Interviewer: The target is acyl-coenzyme A thioesterase THEM4 from Actinomycetes.

Target sequence: MTGPDGHPDPPPRDLDGAPGNALPPHSSQCMGCGPDNSAGLAMQVRREGDDVVCEQTFDARQVGAPGLVHGGAVAAACDDLFGFVLYLVAEPAVTRTLEVGYRRPVRLGVAHHIRARLERRDGRKLHLVAEGTDPDGVVCFEARAVFVIVALEHFTRYGPARFEYLFGPAPTSEGSAGLADDQETTA

Starting minibinder: QLVLTEREERQVKREMREIIAKLVELHKRIKESDDGEISEEDREEMFDLIREYNRLESRLAASERARRQ

Backbone model:
Amino acid sequence: MTGPDGHPDPPPRDLDGAPGNALPPHSSQCMGCGPDNSAGLAMQVRREGDDVVCEQTFDARQVGAPGLVHGGAVAAACDDLFGFVLYLVAEPAVTRTLEVGYRRPVRLGVAHHIRARLERRDGRKLHLVAEGTDPDGVVCFEARAVFVIVALEHFTRYGPARFEYLFGPAPTSEGSAGLADDQETTA
Amino acid sequence: QLVLTEREERQVKREMREIIAKLVELHKRIKESDDGEISEEDREEMFDLIREYNRLESRLAASERARRQ
């Protein structure tokens, strides 16, 4: 029933050549999933039904105690993975709370399987849960978060420097000329 | 060649703004549907737009790094 790799019709490949369940990074520069951020976690996240998953091996850049991953790096991985749940529900949202329970040591150089999903929706609040397990299936950490759905304008209102870095100055009544620079003028 | 001219940078930034506009319109279409749920076709369109945005963002970042060399 299967081709050489399993089956009849594998999912279509993404434009970048990744498997069909792979999810695009939030930004190429994202601290969690950005492939171009050399200081980041470089998480590669895929969809599994209503869940998002990541196989994460932390390295010495995330050391806390010798041989162990900094608890903040674990929290960052969970928060970023929750951002991928937002892709599945198609809602822009921001983190309101993040709680991480550390059950067992998280070791550098060991692959941890992290799974997250939407637990329930309560109006504009999205209640999210995640769990990280080691290769033996032992739960090493759990996380819960509340994200709050916001309008897309929220990101442009509270991040003007980031917006200007990517798109040039934000339009104002007197600043509309900045957009004209992209039109008929030549270099 | 990875360093973009100023004209090329402006063009890339313009394309990125066009992608953002398409994402905004897609989100409005989703919110205006009867059930408010994203179809798989709309989700794939969203992901394709995000991937193209990230590709362009990477070009700008690579050009900035090369210019500082």

Designer: All structures and binding effects here are computed rather than measured, and may be mistaken.

Interviewer: The first mutation is E9D, in the binder's first helix, where E9 has no steady hold on the target. Is predicted binding enhanced?

Designer: No, essentially unaltered. The pose shifts, but the shorter acid finds no lasting partner either. The starting sequence remains the working design.

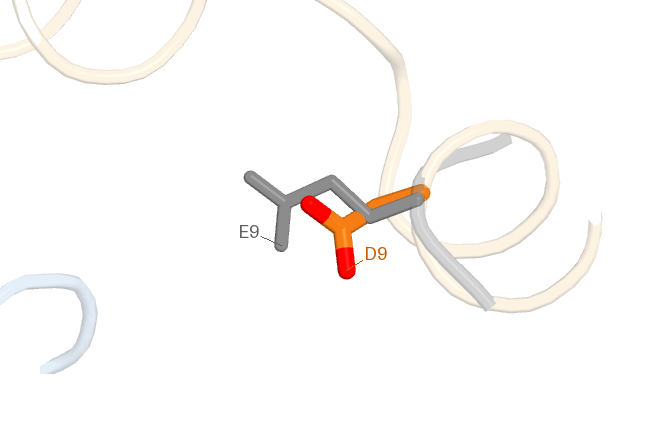
Binder mutation E9D, with the old binder overlaid on the new pose, the old side chain gray and the new one orange; target residues, blue in close-ups, are too distant to appear. The close-ups each come from a single predicted structure, whose polar contacts are dashed; a bond that most other predictions lack is treated as absent in the text.

Interviewer: R43L and A61V come together in the second helix. R43 lies against the target's R47 and L88 and hydrogen-bonds to the L88 backbone, while A61 grazes the target's Q29. Does the target get a stronger predicted partner?

Designer: Yes, a stronger one, and it becomes the working design. In a shifted pose, L43 lightly touches the target's R47, Y87 and L88, and V61 rests against its Q29 and F167. Removing a positive charge beside R47 may relieve repulsion, and valine adds nonpolar contact, but neither mutation can be credited alone.

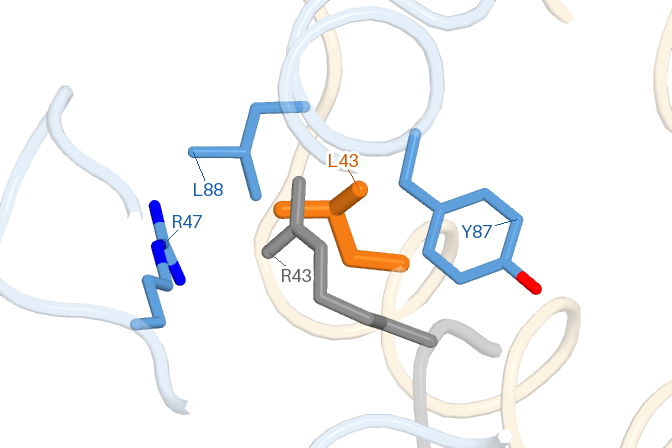
Binder mutation R43L with target residues R47, Y87 and L88.

Interviewer: E6, in the first helix, has no steady target contact. Can E6Q out-bind the working design in the model?

Designer: No, it ties and is set aside. Q6 brushes the target's E174, and the binder's Y53 meets the target's P160, with no evident benefit.

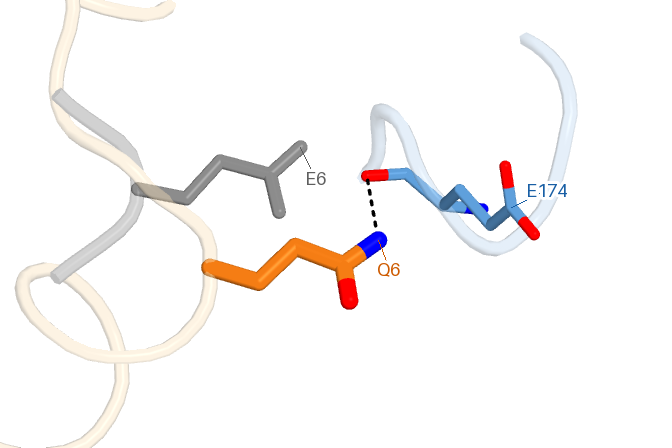
Binder mutation E6Q with target residue E174.

Interviewer: E40, in the second helix, forms a salt bridge with the target's R47. Does E40Y enhance computed binding?

Designer: No, it is diminished, so E40 stays. Tyrosine only skims R47, and the pose moves. The binder's E44 gains a salt bridge to the target's R13, which apparently cannot make up for the lost charge pair.

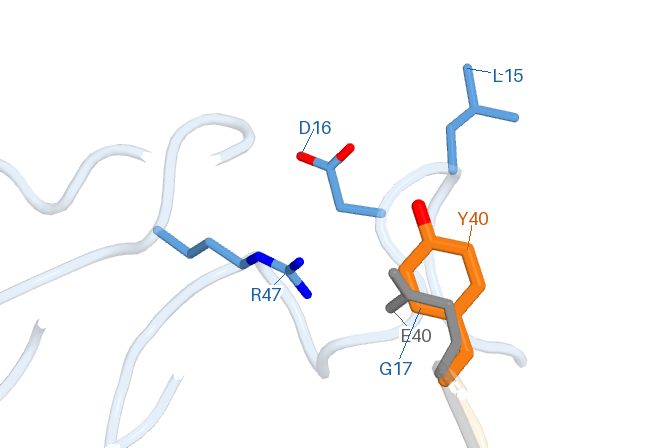
Binder mutation E40Y near target L15, D16, G17 and R47, with the old binder overlaid on the new pose.

Interviewer: K13, in the first helix, just reaches the target's E164. Is K13L expected to make a stronger partner?

Designer: No, an equivalent one, and K13 stays. Leucine grazes the target's F163 and L179, probably trading one marginal contact for another.

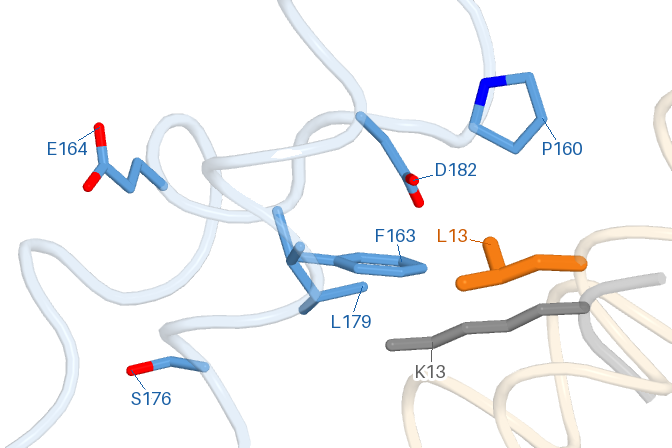
Binder mutation K13L near target F163, E164 and L179.

Interviewer: Next are E57L and V61I, in the second helix. E57 hydrogen-bonds to the target's S27 and S28, including the S28 backbone, and V61 touches its Q29 and F167. Can this design out-bind the working one computationally?

Designer: No, it falls far short and is dropped. The model cannot place the binder reliably, so there are no new contacts to interpret. Leucine's side chain cannot form those hydrogen bonds, a plausible cause, though the bulkier isoleucine could contribute.

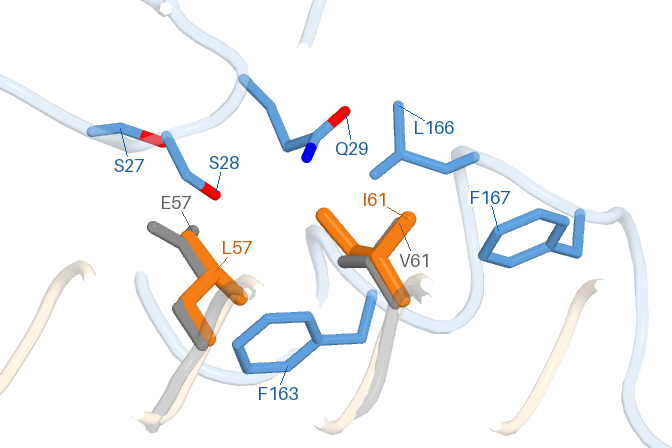
Binder mutations E57L and V61I overlaid on the earlier pose, near target S27, S28, Q29 and F167.

Interviewer: I38, in the loop between the helices, sits against the target's V89 and A90. Is predicted binding enhanced by pairing I38V with V61T, at the position touching Q29 and F167?

Designer: No, essentially unaltered, and neither is kept. The pose shifts, V38 retains both contacts, and T61 keeps Q29 but loses F167. The binder's L43 also settles against the target's L88. The F167 contact seems dispensable, although opposing effects could be cancelling.

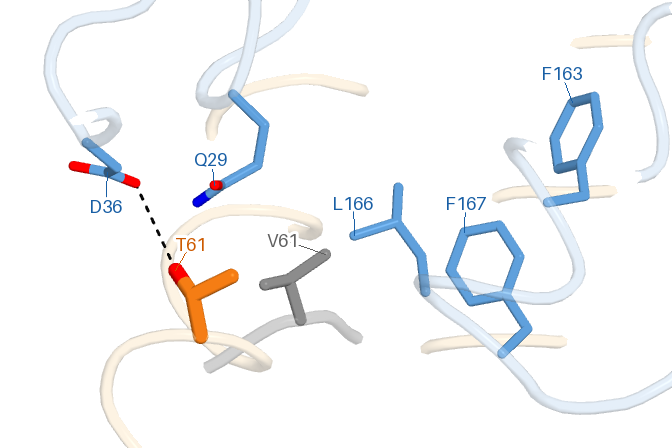
Binder mutation V61T near target Q29, D36 and F167.

Interviewer: H27, in the first helix, leans on the target's P92. Does H27W give a stronger partner in the prediction?

Designer: No, a weaker one, so histidine stays. Tryptophan contacts the target's L152 instead, the pose changes, and the binder's K13 and M16 reach the target's F167. The larger ring may push the binder out of a better fit.

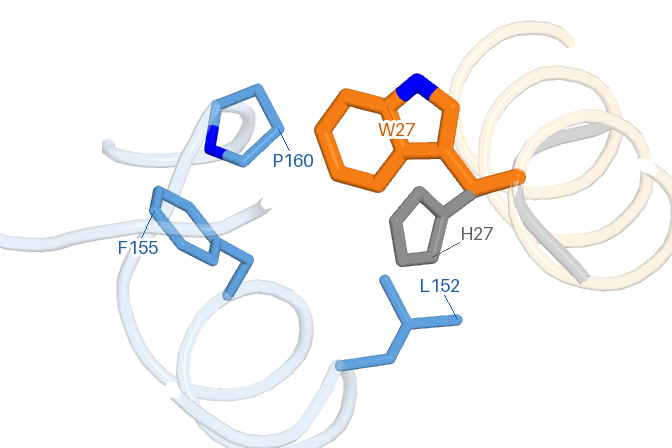
Binder mutation H27W near target L152, F155 and P160, with the old binder overlaid on the new pose.

Interviewer: N54, in the second helix, hydrogen-bonds to the backbone of the target's P25 and touches its S27. Is N54Q predicted to out-bind the working design?

Designer: No, it falls far short and is discarded. Glutamine keeps both interactions and adds contact with P25, but the pose shifts and the binder's E57 loses its hydrogen bond to S27. One extra methylene probably upsets the spacing along this target loop.

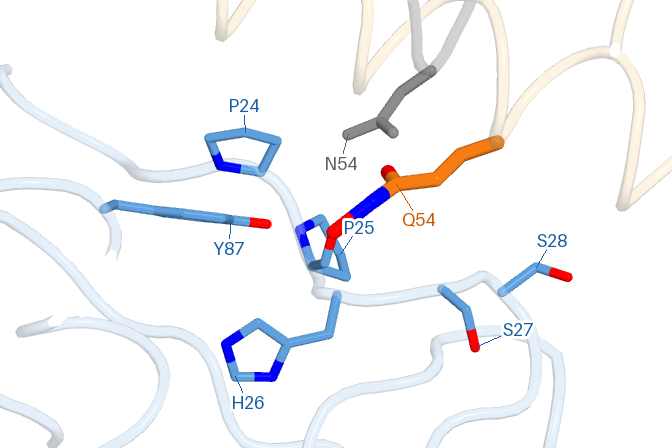
Binder mutation N54Q with target P24, P25, H26, S27, S28 and Y87.

Interviewer: Now M16F and I50T. M16, in the first helix, has no steady contact, while I50, in the second, lies against the target's P24 and Y87. Is modelled binding enhanced?

Designer: No, essentially unaltered, and both are left behind. F16 finds no lasting partner, and the smaller T50 keeps only P24. The binder's N54 gains a hydrogen bond to the target's S28 backbone, perhaps offsetting the loss of Y87.

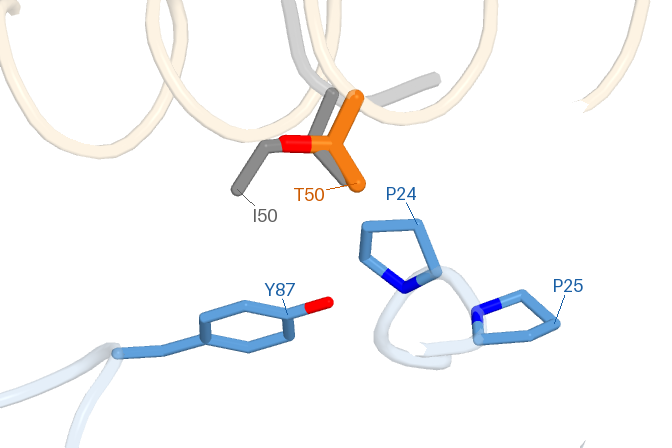
Binder mutation I50T with target P24, P25 and Y87.

Interviewer: E57R replaces the glutamate bonded to the target's S27 and S28. Does that make a stronger predicted partner?

Designer: No, a far weaker one, with no trustworthy placement on the target, so E57 stays. This mutation stands alone, showing that the position matters in its own right. Arginine's side chain donates hydrogen bonds where glutamate's accepts them, and lost acceptors would fit the leucine design too.

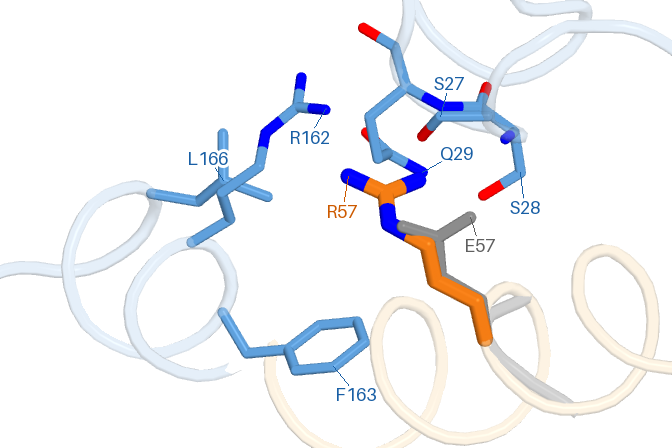
Binder mutation E57R overlaid on the earlier pose, near target S27, S28, Q29 and R162.

Interviewer: I38P changes the loop residue touching the target's V89 and A90. Can it out-bind the working design in the model?

Designer: Yes, it can, and it becomes the working design. Proline keeps both contacts, and the binder's neighbouring E37 gains a salt bridge to the target's R121. Proline restricts the backbone, as isoleucine and valine do less tightly, so it may hold the loop in a shape suited to that pairing.

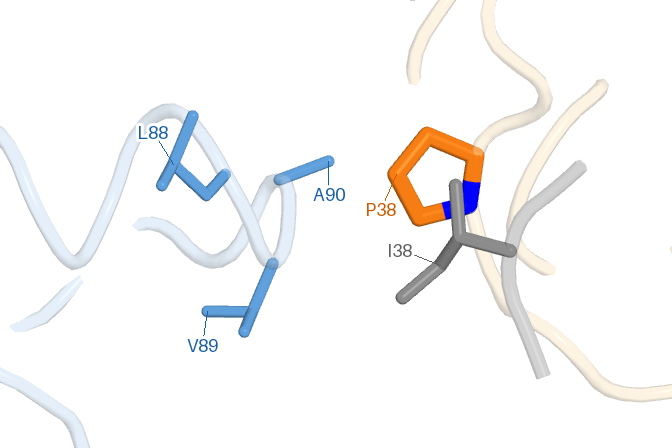
Binder mutation I38P with target L88, V89 and A90.

Interviewer: In this working design, neither E9 nor K13 holds the target steadily. Do E9D and K13R together enhance predicted binding?

Designer: No, it is essentially unaltered, and they are not kept. In a shifted pose, R13 hydrogen-bonds to the backbone of the target's F167 and G168 and touches A170. The binder's D9 and E6 meet P171, its H27 meets L152, and its E57 meets F167. The contacts don't explain why so many additions bring no gain.

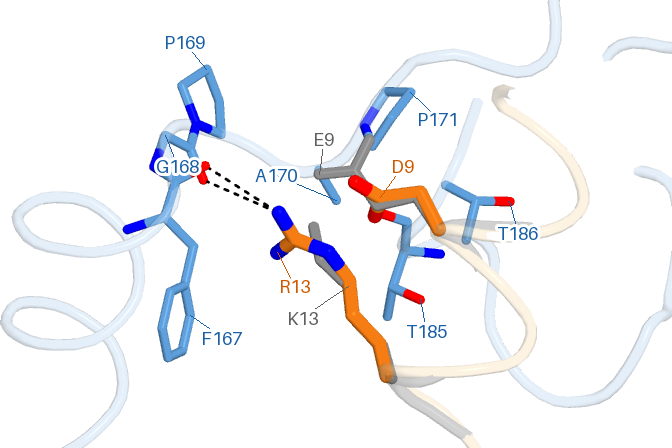
Binder mutations K13R and E9D near target F167, G168, A170 and P171, with the old binder overlaid on the new pose.

Interviewer: E6P also replaces a first-helix residue lacking steady contact. Is a stronger partner expected?

Designer: No, an equivalent one, so E6 stays. Proline makes no lasting contact, though the pose moves and the binder's E57 and V61 reach the target's F163. This close to the helix's start, proline probably causes little disruption.

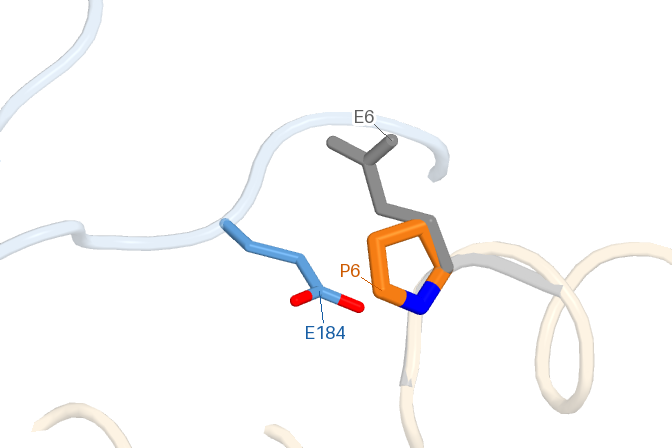
Binder mutation E6P near target E184, with the old binder overlaid on the new pose.

Interviewer: And E9D alone, now alongside P38, with E9 still unengaged? Can it out-bind the working design computationally?

Designer: No, it ties and is not adopted. D9 has no steady partner, and a contact between the binder's H27 and the target's L152 makes no apparent difference.

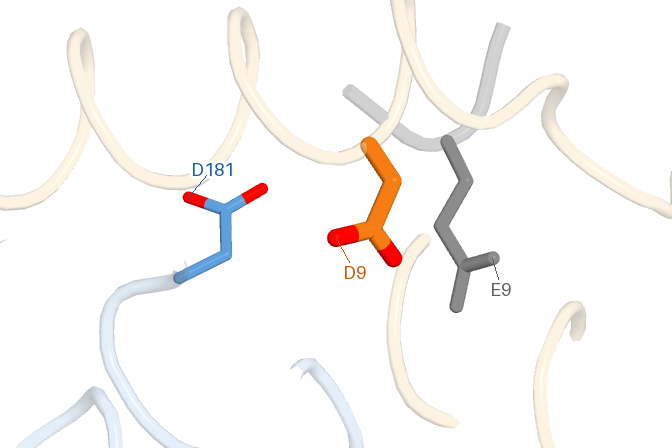
Binder mutation E9D near target D181.

Interviewer: Which design is best overall?

Designer: The one carrying I38P, R43L and A61V, which is predicted to bind far better than the start.

Final sequence: QLVLTEREERQVKREMREIIAKLVELHKRIKESDDGEPSEEDLEEMFDLIREYNRLESRLVASERARRQ

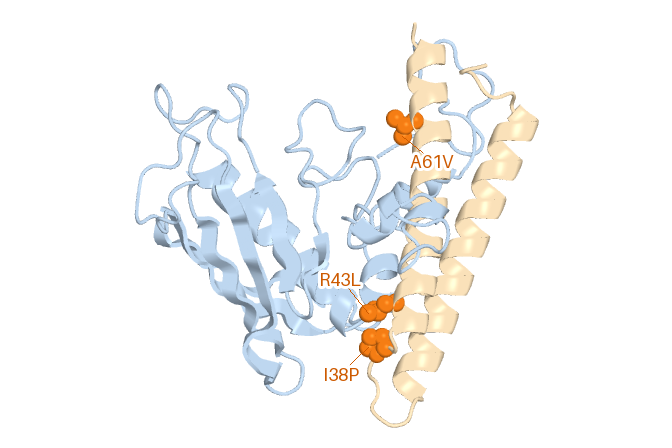
The final complex, with the target pale blue, the binder pale orange and the side chains that differ from the start as orange spheres.

Interviewer: What does this target want from a binder?

Designer: The predictions favor precise polar contacts with the target's loop from P25 to S28: a short amide at binder position 54 and glutamate at 57. They also favor acids at 40 and 37, facing the target's R47 and R121, with proline at 38 against V89 and A90.

Nonpolar binder residues M46, F47 and I50 cover the target's patch of L23, P24 and Y87, though only 50 is varied, and it tolerates threonine in a paired design. Leucine at 43 and valine at 61 are favored as a pair.

The predictions argue against lengthening 54, replacing the acids at 40 or 57, or putting tryptophan at 27. The mutations at binder positions 6, 9, 13 and 16 bring no predicted gain, even when they add contacts with the target's C-terminal stretch.